User: How can a nanobody grip a largely helical surface where aromatic rings, which favor burial, sit among charged side chains that need water or a polar partner? The target is a bacterial thermonuclease family protein.

Target: MNVPVLSYLLVLGLLGACSSGASQSGEGSVIEGTAVVVDGDGVEIDGRKIRLFGIDAPETGQYCERDDGVRWRCGQYSTVELDRLAGGRRLSCEVKDVDPYDRPVAVCRAGDRDIAAEQVRGGWAVAYRRYSERYIELEDEARRARRGVWQGSFEKPWDWRRRMREN

Starting nanobody: QVQLQESGGGLVQPGGSLRLSCAASGSGITVYLMGWYRQDPGKGRELVALITRSGKTNYAGSVKGRFTISRDNAKNTVYLEMSSLKPEDTAVYYCNAMVTINNDPASIFWGQGTQVTVSS

Folding the sequences together gives this model.
Amino acid sequence: MNVPVLSYLLVLGLLGACSSGASQSGEGSVIEGTAVVVDGDGVEIDGRKIRLFGIDAPETGQYCERDDGVRWRCGQYSTVELDRLAGGRRLSCEVKDVDPYDRPVAVCRAGDRDIAAEQVRGGWAVAYRRYSERYIELEDEARRARRGVWQGSFEKPWDWRRRMREN
Amino acid sequence: QVQLQESGGGLVQPGGSLRLSCAASGSGITVYLMGWYRQDPGKGRELVALITRSGKTNYAGSVKGRFTISRDNAKNTVYLEMSSLKPEDTAVYYCNAMVTINNDPASIFWGQGTQVTVSS
Repeated sequence: MNVPVLSYLLVLGLLGACSSGASQSGEGSVIEGTAVVVDGDGVEIDGRKIRLFGIDAPETGQYCERDDGVRWRCGQYSTVELDRLAGGRRLSCEVKDVDPYDRPVAVCRAGDRDIAAEQVRGGWAVAYRRYSERYIELEDEARRARRGVWQGSFEKPWDWRRRMREN
Repeated sequence: QVQLQESGGGLVQPGGSLRLSCAASGSGITVYLMGWYRQDPGKGRELVALITRSGKTNYAGSVKGRFTISRDNAKNTVYLEMSSLKPEDTAVYYCNAMVTINNDPASIFWGQGTQVTVSS
């Protein structure tokens, strides 16, 4: 994981520069705009892909399993839920990190609503505990209520991705 | 509280056509994702088609070109137009919907299923 990129020190020298609100994102910067949902834990603002901080959603092709053995395409439902929360809405995304692919990793809000928090609370993403404790309590709530993916069993998204690479 | 009511199943000869319908009802609901799954006896339920509120569709490879999913958002109803039906399309078809009730997180609901039988 890359160390957070320091903000550019060009602010003092940029008099009258009103062009391009889209800078290279670093820790502490804010990205704002109308969101297009990419998948269950990713959005795009002005062509910039942003990963939601501290969560991991089932992959688009991923299935989950109900207790009665019925498999269902839970990754696609996770994407649709994020679209309900954020699609076509103006978001304010505070960058917390940059991933190895140079995508900003951010806490994004629609108004006062943290959309990653809502995704986890609904059971449509898991808290990425290795990365942050921010959403663990909301995940516990979703699991106790058997919401979303917690209505049965599922492979954690990171395990699913590893298995797909090895096959 | 949320109910999904399927209709339109039945017996049809190979090469025939059927139209399935499913209406979602309930107080305070908003319906987002709708779709169809199918299940042979003793097997897992498989995806047939999904459609988002905006009309984006996803089909299983085995039904592409033969089945068409559509929806009427005003009626909270999803349709599956099935053509060029084959014996392997024989299954119980289940309606599925992703629904919010008032301000609650979205939940998934399933219908009771409708039998489609393709047999000579």

Reply: It has to balance burial against polar pairing. All structures and outcomes here are predictions, so experiments might disagree. Numbering is sequential along each chain, not by an antibody scheme. Each mutant alters the best nanobody so far, the baseline.

User: Does asparagine in place of Leu50, with serine in place of Asn96, improve predicted affinity?

Reply: No, predicted affinity drops. In CDR2, Asn50 trades packing against target Gln76 for a hydrogen bond. In CDR3, Ser96 keeps the hydrogen bond to target Tyr77 but loses the packing. Polar contacts may not repay the lost burial.

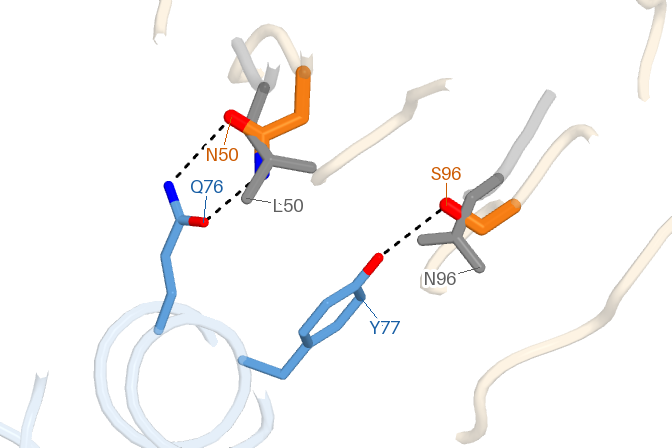
Asparagine in place of Leu50 and serine in place of Asn96 near target Gln76 and Tyr77, with old side chains gray, new ones orange and target residues blue. The close-ups each come from a single predicted structure, whose polar contacts are dashed; the description keeps to bonds found in a majority of the models.

User: Is binding preserved with valine in place of Leu50 and proline in place of Asn58?

Reply: Yes, predicted binding is essentially preserved, and the baseline stays. Val50 only grazes target Gln76, where leucine packs, while CDR2 position 58 remains marginal.

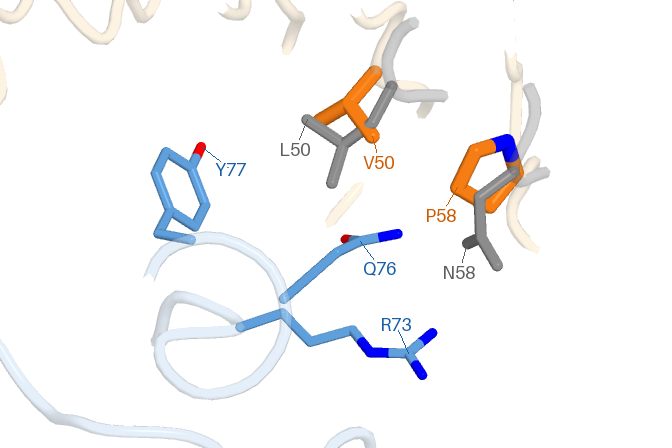
Valine in place of Leu50 and proline in place of Asn58, near target Gln76.

User: Is the mutant with alanine in place of Leu50 and serine in place of Thr52 predicted to bind better?

Reply: No, it is predicted worse. Position 52 has no lasting contact either way, so the likelier cause is alanine's poor reach toward target Gln76.

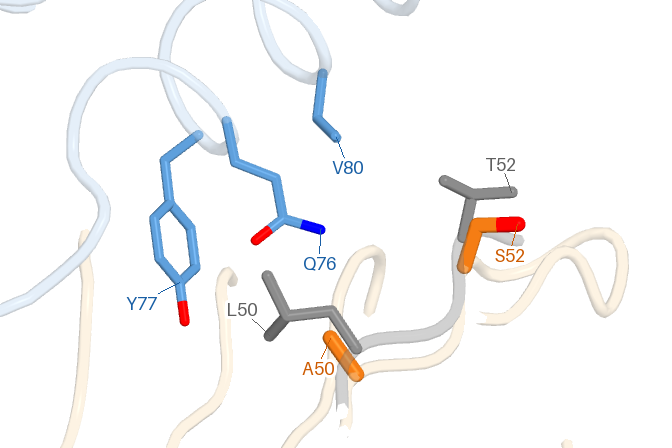
Alanine in place of Leu50 and serine in place of Thr52, near target Gln76 and Tyr77.

User: Do asparagine in place of Tyr32 and leucine in place of Met98 reduce affinity?

Reply: No, modelled affinity increases, and both enter the baseline. In CDR3, Leu98 keeps target Tyr77, Val80 and Trp124 but leaves charged Glu81, plausibly suiting a hydrocarbon side chain. In CDR1, Asn32 loosens contact with target Arg84, which gains a hydrogen bond to binder Thr100. Either substitution could be responsible.

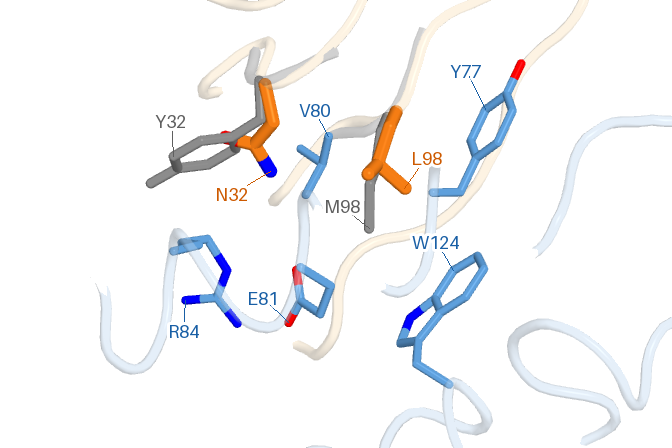
Leucine in place of Met98 and asparagine in place of Tyr32, near target Tyr77, Arg84 and Trp124.

User: Would tyrosine in place of both Leu50 and Leu98 be a step backward?

Reply: Yes, predicted binding worsens. Tyr98 hydrogen-bonds to target Glu81 and Trp124 but loses Val80, while Tyr50 loses target Tyr77. Binder Tyr37 and Thr100 each lose a hydrogen bond, suggesting the larger rings disturb the fit.

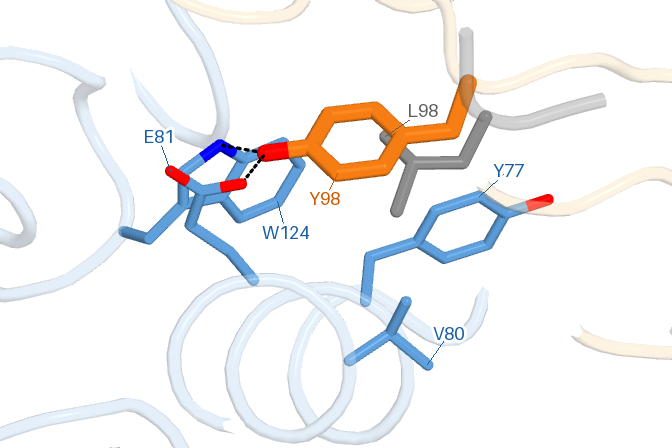
Tyrosine in place of Leu98, near target Val80, Glu81 and Trp124.

User: True or false: aspartate in place of Asn58, with glutamate in place of Asp104, would boost affinity.

Reply: True, computed affinity rises, and both carry forward. Asp58 adds a salt bridge to target Arg73 and a hydrogen bond to target Gln76. That seems the likelier source, since CDR3 position 104 still only brushes target Arg84.

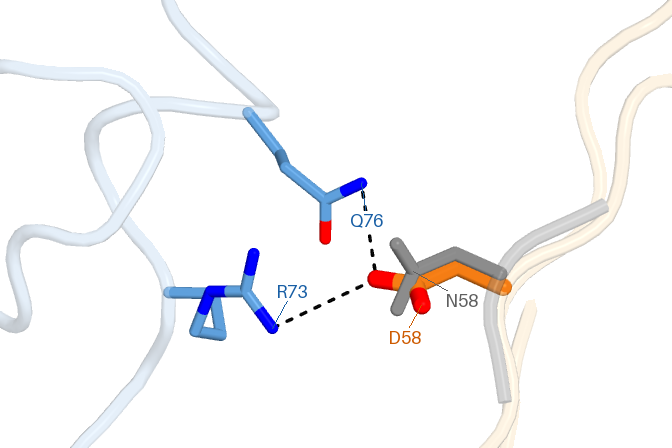
Aspartate in place of Asn58, near target Arg73 and Gln76.

User: Does asparagine in place of Asp58, with leucine in place of Ile108, improve affinity?

Reply: No, predicted affinity drops sharply. Asn58 gives up the salt bridge and hydrogen bond. In CDR3, Leu108 still meets target Trp72, Tyr77 and Trp124, though its different branching may fit them less well.

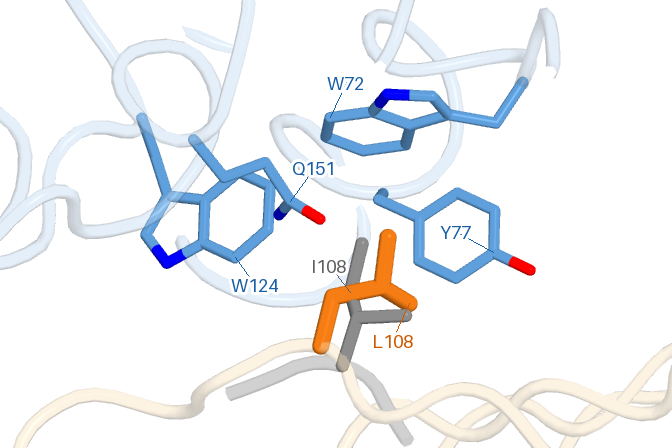
Leucine in place of Ile108, near target Trp72, Tyr77 and Trp124.

User: Is binding preserved with arginine in place of Asp58 and leucine in place of Pro105?

Reply: No, predicted binding is greatly reduced. Arg58 puts a positive charge beside target Arg73, probably turning attraction into repulsion. In CDR3, Leu105 retains proline's contacts with target Arg121, Gly122 and Arg147.

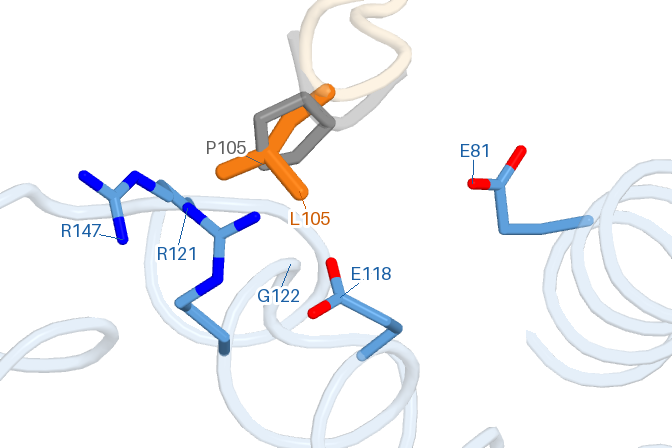
Leucine in place of Pro105, near target Arg121, Gly122 and Arg147.

User: Do serine in place of Leu98 and lysine in place of Pro105 make a better predicted binder?

Reply: No, it is predicted far worse. No reliable binding arrangement emerges, so I can only suspect lost hydrophobic bulk and a positive charge near the target's arginines.

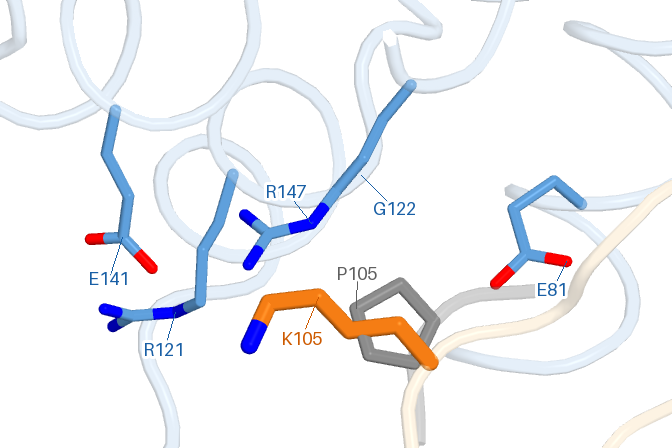
Lysine in place of Pro105, with target Arg121 and Arg147.

User: Do isoleucine in place of Leu33 and methionine in place of Ile108 reduce affinity?

Reply: Yes, modelled affinity falls steeply. In CDR1, Ile33 keeps target Tyr77 and Val80, but Met108 loses target Trp124. Binder Leu98, Thr100 and Trp110 also shed contacts, suggesting wider loosening.

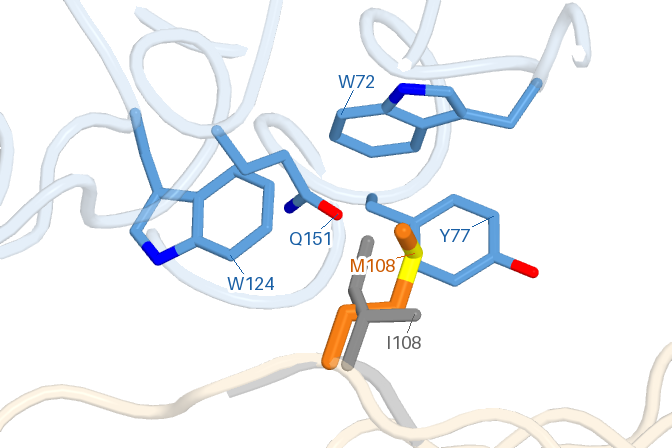
Methionine in place of Ile108, near target Trp72, Tyr77 and Trp124.

User: Would proline in place of Val31, with leucine in place of Pro105, be a step backward?

Reply: No, it is a predicted step forward and becomes the baseline. The contacts do not explain why: CDR1 position 31 makes no stable contact, and position 105 keeps the same partners.

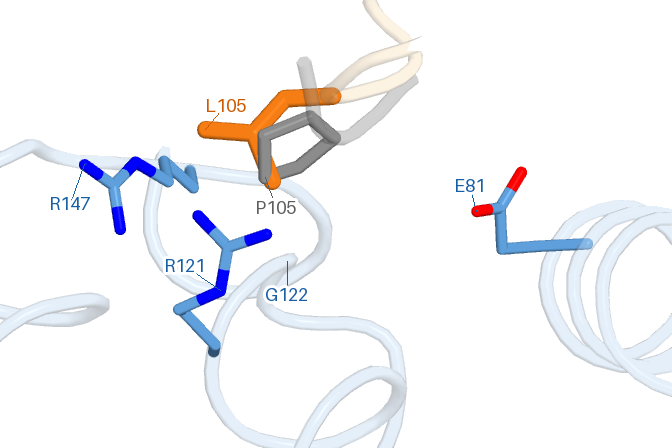
Leucine in place of Pro105, near target Arg121, Gly122 and Arg147.

User: True or false: tyrosine in place of Ala106, with methionine in place of Ile108, would boost affinity.

Reply: False; computed affinity goes far down. Tyr106 reaches much further than alanine, hydrogen-bonding to the target backbone at Glu118 and Gly122. But Met108 again loses target Trp124, and binder Thr100 its bond to target Arg84, losses that may outweigh the gains.

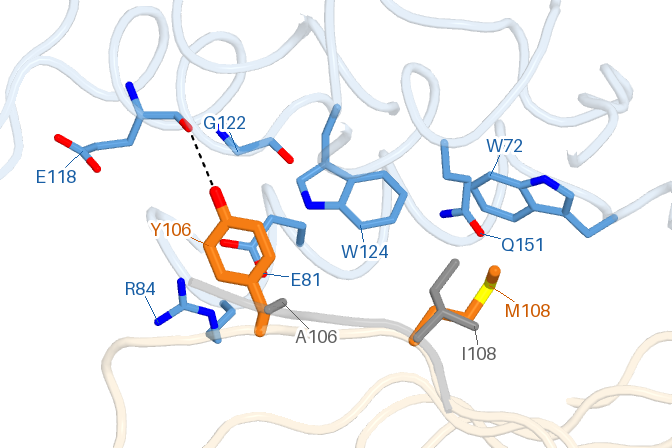
Methionine in place of Ile108 and tyrosine in place of Ala106, near target Glu118, Gly122 and Trp124.

User: Does tyrosine in place of Asn32, with arginine in place of Glu104, improve affinity?

Reply: No, predicted affinity drops. Tyr32 again rests against target Arg84, perhaps at the expense of binder Thr100, whose hydrogen bond there disappears. Arg104, like glutamate, only skims that arginine.

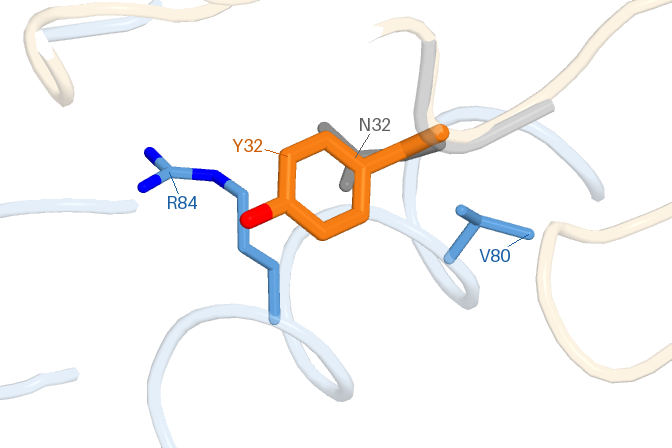
Tyrosine in place of Asn32, near target Val80 and Arg84.

User: Is binding preserved with only leucine in place of Ile108?

Reply: No, predicted binding is reduced. Leucine keeps target Trp72 and Tyr77 but here loses Trp124. The two side chains are isomers, so shape appears to matter beyond hydrophobicity.

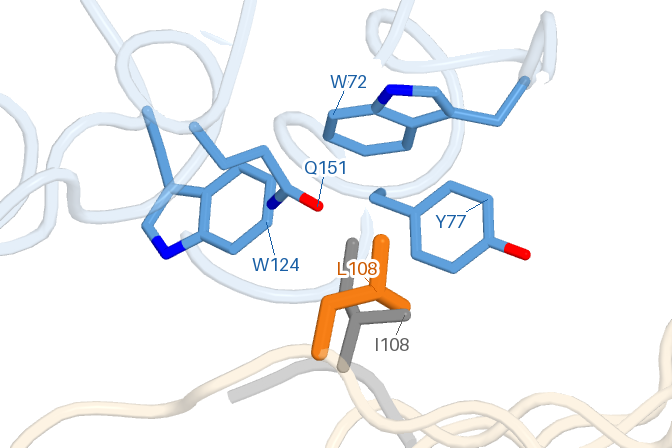
Leucine in place of Ile108, near target Trp72, Tyr77 and Trp124.

User: Is the mutant with tyrosine in place of Ser107 predicted to bind better?

Reply: Yes, it is predicted better, and Tyr107 joins the baseline. This CDR3 position goes from no stable contact to a glancing one with target Arg147. Aromatic rings can pair well with arginine, but so light a touch explains little.

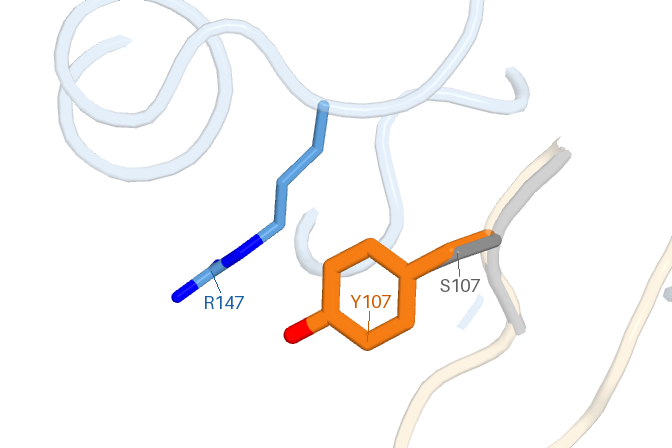
Tyrosine in place of Ser107, near target Arg147.

User: Do glutamate in place of Thr52 and isoleucine in place of Leu105 reduce affinity?

Reply: Yes, modelled affinity decreases greatly, and the nanobody sits differently. Position 52 moves from grazing target Val80 to hydrogen-bonding with target Tyr77, while Ile105 loses target Arg121 and Arg147. Either substitution might drive the shift.

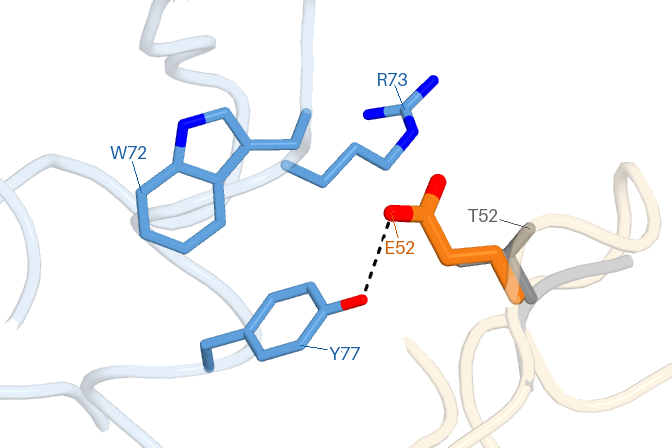
Glutamate in place of Thr52 near target Trp72, Arg73 and Tyr77, with the old binder overlaid on the new pose.

User: Would asparagine in place of Asp58, with methionine in place of Leu98, be a step backward?

Reply: No, the prediction is more like standing still, so the baseline holds. Asn58 exchanges the salt bridge for packing against target Gln76, while Met98 adds target Glu81. Either these compensate, or the bridge matters less than it seemed.

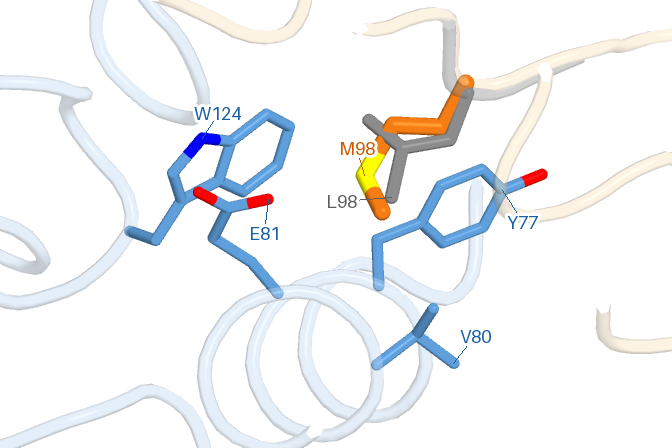
Methionine in place of Leu98, near target Tyr77, Val80, Glu81 and Trp124.

User: True or false: valine in place of Leu50, with tryptophan in place of Ile108, would boost affinity.

Reply: False; predicted affinity plunges, with no dependable structure to interpret. Since Val50 is tolerated in an earlier mutant, tryptophan may be too bulky for isoleucine's space among the target's aromatic rings.

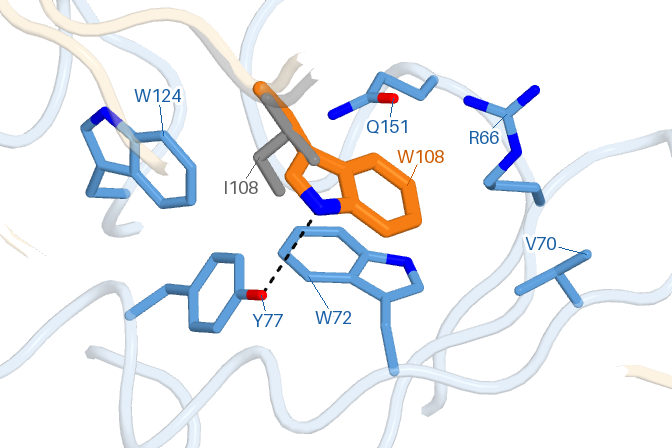
Tryptophan in place of Ile108, with target Trp72, Tyr77 and Trp124.

User: Which design comes out best?

Reply: The baseline carrying Pro31, Asn32, Asp58, Leu98, Glu104, Leu105 and Tyr107 is predicted to bind far better than the start, with a confidently modelled interface.

Final nanobody: QVQLQESGGGLVQPGGSLRLSCAASGSGITPNLMGWYRQDPGKGRELVALITRSGKTDYAGSVKGRFTISRDNAKNTVYLEMSSLKPEDTAVYYCNALVTINNELAYIFWGQGTQVTVSS

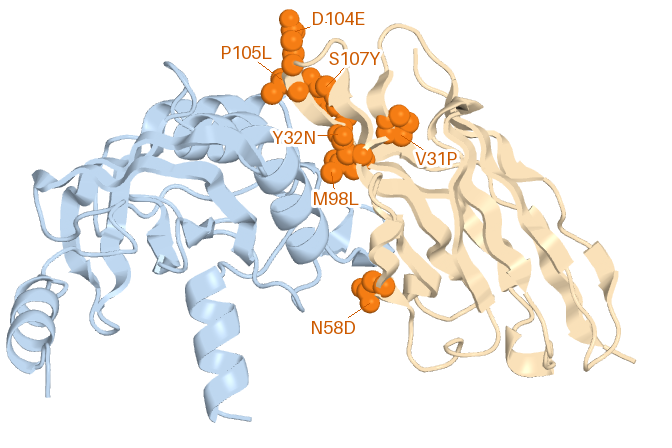
The whole final complex, target pale blue and binder pale orange, with side chains that differ from the start as orange spheres.

User: What does this target want from a binder?

Reply: The predictions favor medium-sized aliphatic side chains over target Trp72, Tyr77, Val80 and Trp124: the binder's Leu33, Leu50, Leu98 and, most clearly, Ile108. The framework's Tyr37 and Trp110 add aromatic packing, while binder Tyr37 and Asn96 hydrogen-bond to target Tyr77.

Around that patch, they favor partners for the target's arginines: Asp58 pairing with Arg73, Thr100 hydrogen-bonding to Arg84, Leu105 lying against Arg121 and Arg147, and Tyr107 nearby. Only Tyr107 shows its benefit in isolation.

They disfavor replacing Ile108, placing positive charge at binder position 58 or 105, and putting tiny, polar or aromatic side chains at 50 or 98, though most of that evidence comes from paired substitutions. New hydrogen bonds that cost existing packing tend to leave predicted binding weaker.